Mutating a minibinder against a Desulfovibrionaceae HPt domain

A phenylalanine at the end of a target helix, just before a short loop, was the landmark of this binding site, with leucines and acidic side chains close by. The target was an HPt domain-containing protein from Desulfovibrionaceae, and the binder was a helical miniprotein of 71 residues. All structures and effects on binding described here came from computation, not from experiment.

Target sequence: MLRDISRRYFADEFELNEPDVEELIQEALTTLAKGIEKLEQCFDQGHEAAELKEIAHALKGNLLNMGLPDQAQKALDVEDELEQDRELARSHFLALKRELENF

Starting binder: SRERIARILHRILMILASQDPRLRELYEEFLRENAGSGDSPEELAARFLEKVAKDDDFPFVRALYRIIKRR

The predicted pose of the binder on its target:
Amino acid sequence: MLRDISRRYFADEFELNEPDVEELIQEALTTLAKGIEKLEQCFDQGHEAAELKEIAHALKGNLLNMGLPDQAQKALDVEDELEQDRELARSHFLALKRELENF
Amino acid sequence: SRERIARILHRILMILASQDPRLRELYEEFLRENAGSGDSPEELAARFLEKVAKDDDFPFVRALYRIIKRR
């Protein structure tokens, strides 16, 4: 379902044919996976909130570029929560991660 | 043609910069650095995206740039 939303977004917004949309989807997924992995590692290693916020901010941007504003909002929530409640932020990040695994 | 590709890249840049503040800030800085160049907006957009396409921090831009350039 998320894949269909993103596929339609790329086709419509950038006026791309299906092979080009599929290529862009694969690049976006690769980038997203790296960002998710890095954020999880940095959470696990106890990195500073500022570094975690930068990664979450990049995830938000990536999700907007994929046409997934609901998921981008969840990344923004993580970004906003990091200095107030790190464990809540991590919990919301893991939920977002699970949601994106079903892409 | 080269002019058609530059027009397409310019339109794409406007979309991406509206959604990514990091990219927007870099583009605005690029425009300031090149204010006296005499290049058209389309030429500046193409030059900027070519530069950003080499940047490991923007792999999505790189992929999109490659797709458009091969047309």

At the start, the binder's first helix set Ile12 and Ile15 against that phenylalanine, the target's Phe14, while Arg11 formed a salt bridge with target Glu15. The fourth helix laid Phe60, Ala63, Leu64 and Ile67 across the target, and Arg70 and Arg71 paired with acidic residues. Each trial mutated the running best, initially this design.

The first trial put methionine in place of the binder's Leu16 and histidine in place of Phe60, and the pair was predicted to be harmful. Leu16 had only grazed target Asn65, whereas Phe60 had rested against target Phe10, Leu24, Ala28 and Asn65. The variant could not be placed reliably. A polar ring may have suited that largely nonpolar patch poorly, but the two mutations were not separated.

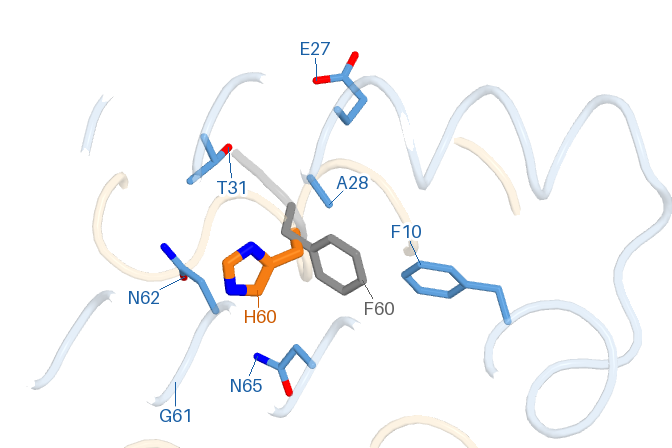
Histidine in place of Phe60 near target Phe10, Ala28 and Asn65, with the old side chain gray, the new one orange and target residues blue. The close-ups each come from a single predicted structure, whose polar contacts are dashed; some don't hold up in repeat predictions, and the text doesn't count them.

Tyrosine in place of Ile67, in the fourth helix, was predicted to be harmful. Isoleucine had nestled among target Leu16, Asp20, Glu23 and Leu24. With tyrosine no dependable pose emerged, perhaps because the ring needed more room.

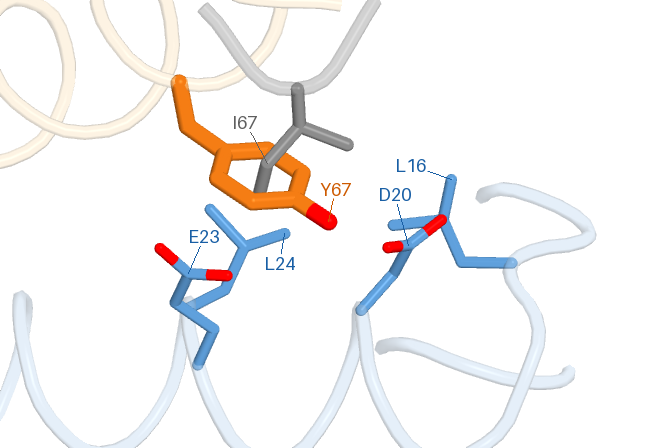
Tyrosine in place of Ile67, with target Leu16, Asp20, Glu23 and Leu24.

Next came isoleucine in place of the terminal Arg71, for which the prediction was harmful. Arginine had formed a salt bridge with target Asp20, which a hydrocarbon side chain cannot do, and the variant's position on the target was uncertain.

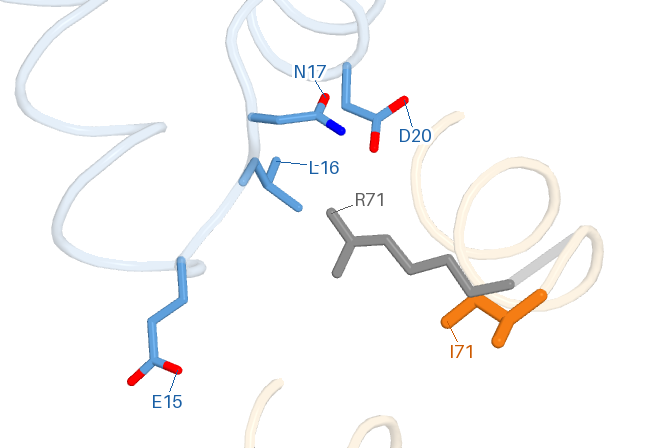
Isoleucine in place of Arg71, laid onto the earlier design's pose near target Glu15 and Asp20.

Asparagine in place of Gln19, in the first helix, was predicted to be very helpful. Glutamine had merely brushed target Tyr9, Leu64 and Asn65. Asparagine, one methylene shorter, settled against Leu64 and hydrogen-bonded to Asn65, suggesting that its amide sat at a better distance. This variant became the running best.

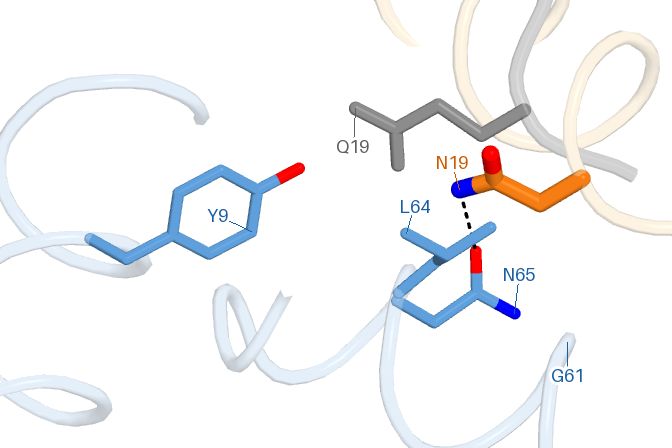
Asparagine in place of Gln19, with target Tyr9, Leu64 and Asn65.

With methionine in place of the binder's Leu64, in the fourth helix, the predicted effect was harmful. Both side chains touched target Phe14 and Leu24, and the variant even added a salt bridge from Arg11 to target Glu13 and packing of binder Leu16 against target Asn65. The contacts did not explain the loss.

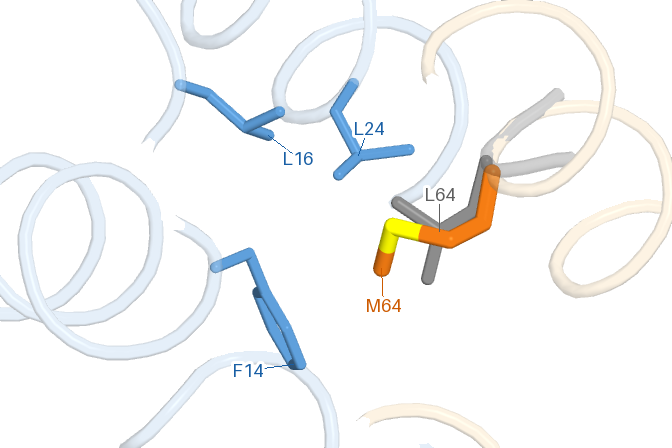
Methionine in place of binder Leu64, with target Phe14, Leu16 and Leu24.

Tryptophan in place of Phe60 was predicted to be harmful. The larger ring kept target Phe10, Leu24 and Asn65 but exchanged Ala28 for Glu27, while Asn19 gained packing against Asn65. The patch probably fitted a plain phenyl ring better.

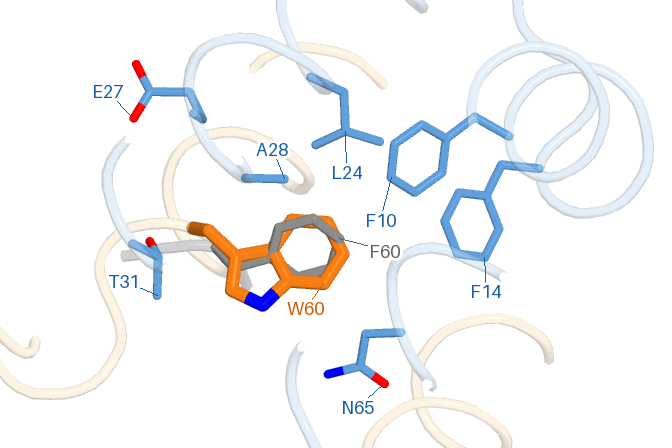
Tryptophan in place of Phe60, with target Phe10, Leu24, Glu27, Ala28 and Asn65.

Isoleucine in place of Arg71 was then tried on the Asn19 design, where it was predicted to be harmful. Here arginine had been hydrogen-bonding to the backbone of target Glu15. Isoleucine only skimmed target Leu16, so both isoleucine variants had given up a polar link.

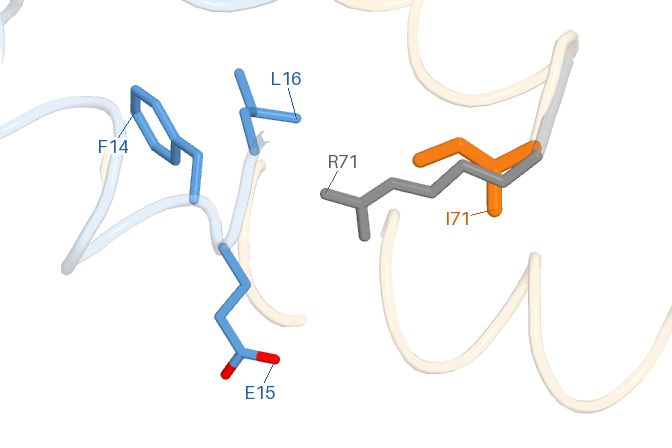
Isoleucine in place of Arg71, with target Phe14, Glu15 and Leu16.

Valine in place of Arg11, in the first helix, was predicted to be very harmful. Arginine had supplied a hydrogen bond to the backbone of target Glu13 and a salt bridge to Glu15. Valine, short and uncharged, made no lasting contact, which suggested that reach and charge mattered here.

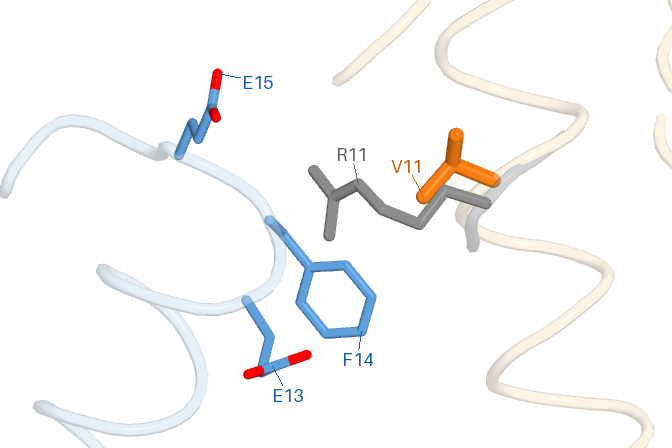
Valine in place of Arg11, with target Glu13, Phe14 and Glu15.

Serine in place of Ile8, in the first helix, came with asparagine in place of Arg71, and together they were predicted to be very harmful. Ile8 had made no stable contact, whereas serine touched target Phe14 and hydrogen-bonded to its backbone. Asn71 lost the bond to the Glu15 backbone and scarcely reached target Asp20. The binder also shifted. Arg11 gained contact with target Phe14, binder Leu16 with Asn65 and Arg66 with Glu23, but Arg11's bridge to Glu15 disappeared, as did the packing of binder Leu64 against Phe14 and Ile67 against Glu23. The new contacts apparently could not make up for the old.

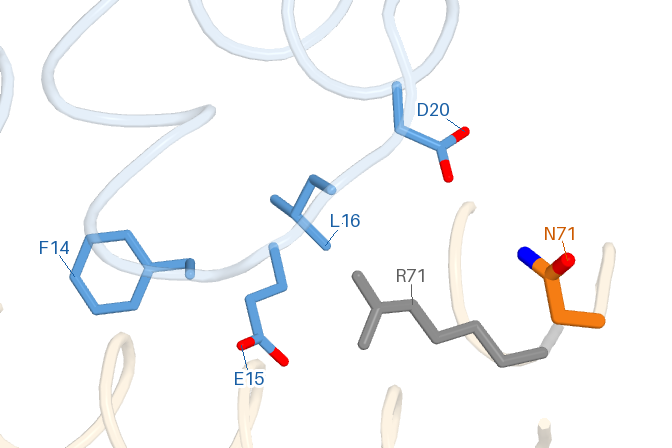
Asparagine in place of Arg71, with target Phe14, Glu15, Leu16 and Asp20.

In the second helix, aspartate in place of Pro21 and aspartate in place of Glu25 were jointly predicted to be helpful. Proline had leaned on target His57, and Asp21 hydrogen-bonded to it, as a carboxylate readily can with an imidazole. Position 25 stayed clear of the target before and after. The new bond was a plausible cause, though neither mutation was tested alone. Both were carried into the running best.

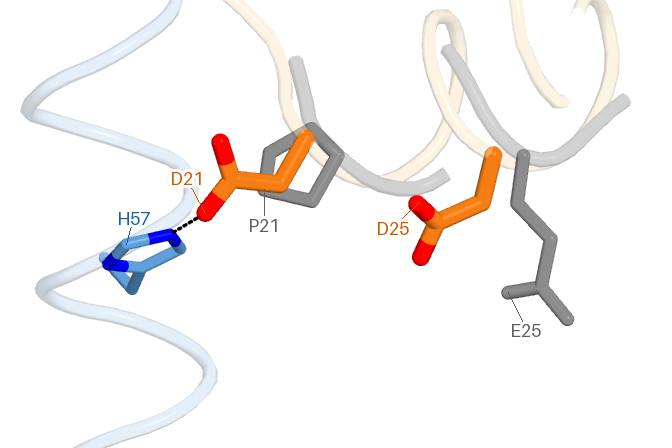
Aspartates in place of Pro21 and Glu25, with target His57.

For asparagine in place of Arg70, at the end of the fourth helix, the prediction was harmful. Arginine had formed salt bridges with target Asp20 and Glu23. The short, neutral amide held neither, presumably leaving this acidic pair without a countercharge.

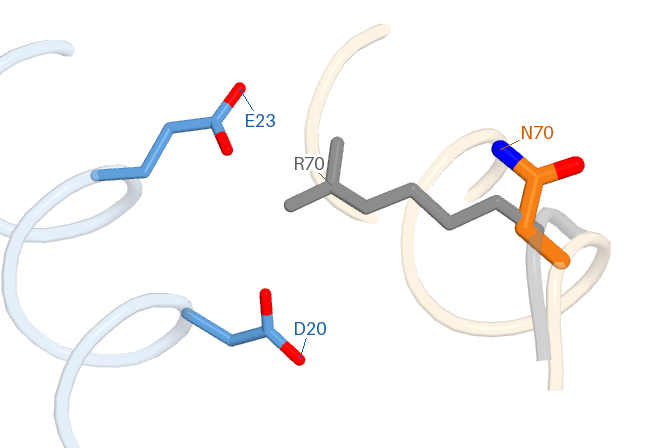
Asparagine in place of Arg70, with target Asp20 and Glu23.

Phenylalanine in place of the binder's Leu16, combined with isoleucine in place of its Leu64, was predicted to be harmful. Phe16 pressed against target Phe14 and Asn65, which leucine had hardly touched, and Ile64 retained target Phe14 and Leu24. Arg4 gained a salt bridge to target Glu15, but Ile15 lost its hold on Phe14. The new ring may have crowded out Ile15, although the isoleucine could also have been responsible.

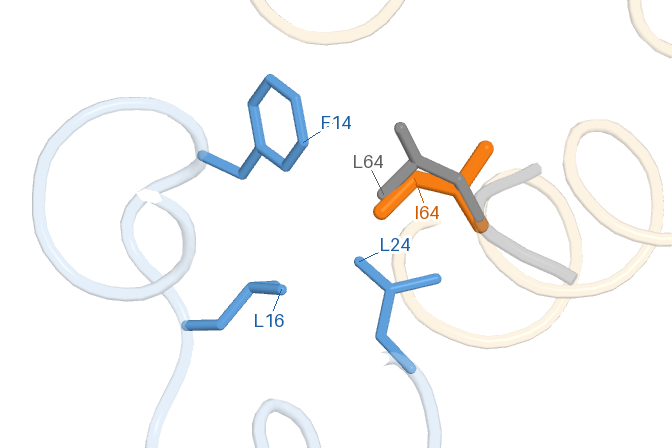
Isoleucine in place of binder Leu64, with target Phe14, Leu16 and Leu24.

Lysine in place of Arg11 was predicted to be harmless, leaving matters about level and the running best unchanged. It kept the salt bridge to target Glu15 but lost the bond to the Glu13 backbone. Set beside the valine result, this implied that a long, positive side chain mattered more than that particular hydrogen bond.

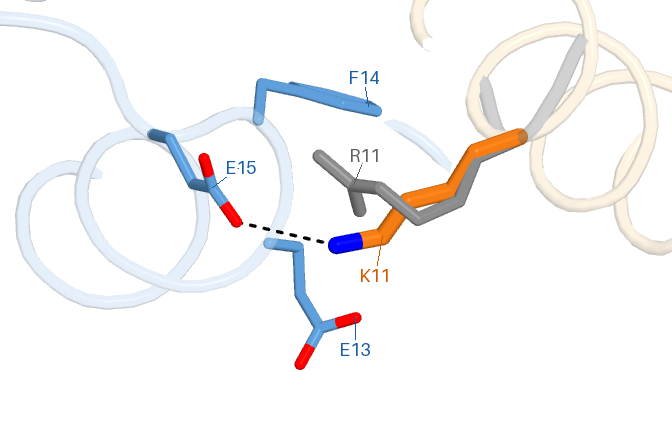
Lysine in place of Arg11, with target Glu13, Phe14 and Glu15.

Phenylalanine in place of Ile67 was predicted to be very harmful. It kept isoleucine's contacts with target Asp20, Glu23 and Leu24 and added target Leu16, so the contacts alone gave no explanation. Since tyrosine had also fared badly, an aromatic ring was probably the wrong shape for this space.

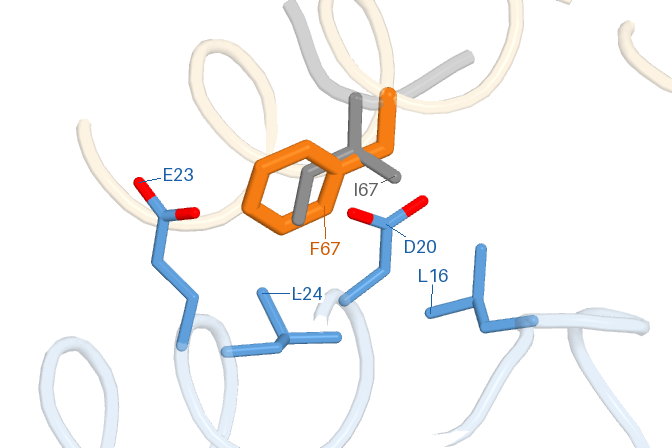
Phenylalanine in place of Ile67, with target Leu16, Asp20, Glu23 and Leu24.

Alanine in place of Val52, in the third helix, accompanied asparagine in place of Arg71, a combination predicted to be harmful. Position 52 had no persistent target contact either way. Arg71 had bonded to the backbone of target Glu15 and lain against target Leu16, whereas asparagine hydrogen-bonded to Asp20. That may have been a poor exchange, but an effect of Ala52 on the binder's fold could not be excluded.

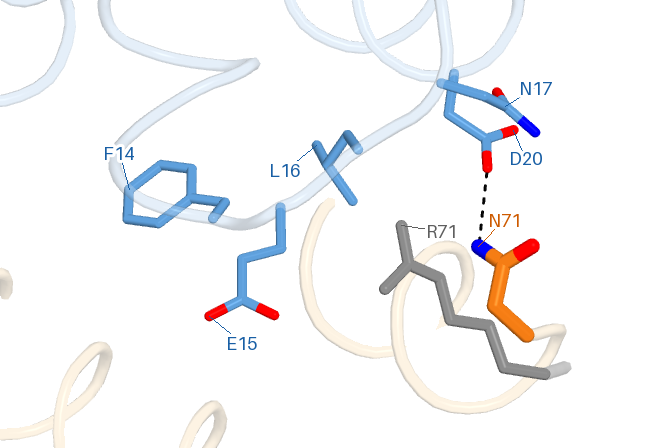
Asparagine in place of Arg71, with target Glu15, Leu16 and Asp20.

Threonine in place of Ala63, in the fourth helix, was predicted to be helpful. Alanine had touched only target Glu27. Threonine fitted against Glu23, Leu24 and Glu27 and hydrogen-bonded to Glu27, while Ile67 let go of Leu24. A methyl and a hydroxyl seemed well matched to this border between nonpolar and acidic surface, and the mutation was kept.

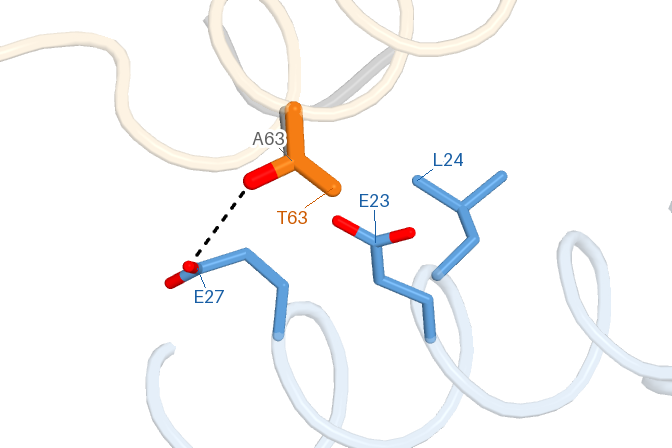
Threonine in place of Ala63, with target Glu23, Leu24 and Glu27.

That variant, carrying Asn19, Asp21, Asp25 and Thr63, was the best overall. It was predicted to be far better than the start, and its interface was modelled with confidence.

Final binder: SRERIARILHRILMILASNDDRLRDLYEEFLRENAGSGDSPEELAARFLEKVAKDDDFPFVRTLYRIIKRR

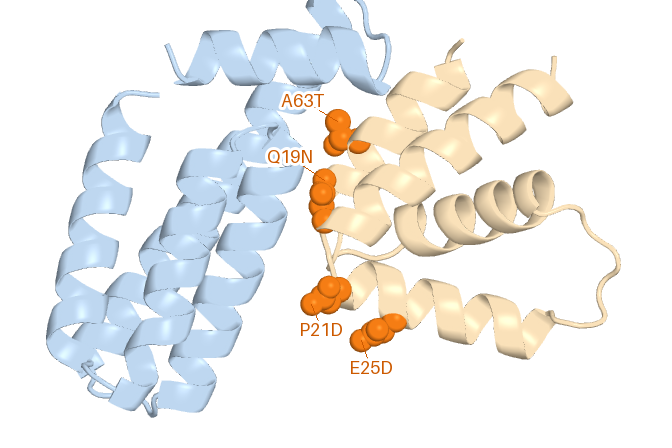
The final complex, with the target pale blue, the binder pale orange and side chains that differ from the start as orange spheres.

The predictions favored a closely fitted nonpolar center. The binder's Ile12, Ile15 and Leu64 covered target Phe14, Phe60 sat against target Phe10, Leu24, Ala28 and Asn65, and Ile67 lay beside target Asp20 and Glu23. Around that center they favored short polar side chains with a partner in reach: asparagine at 19 for target Asn65, threonine at 63 for Glu27 and, less certainly, aspartate at 21 for His57. Along the acidic edge they favored long, positive side chains: arginine or lysine at 11, near target Glu13 and Glu15, arginine at 70 for Asp20 and Glu23, and arginine at 71 for the backbone of Phe14 and Glu15. They argued against aromatic rings at 67, tryptophan at 60, methionine at 64 and short, uncharged replacements for those three arginines.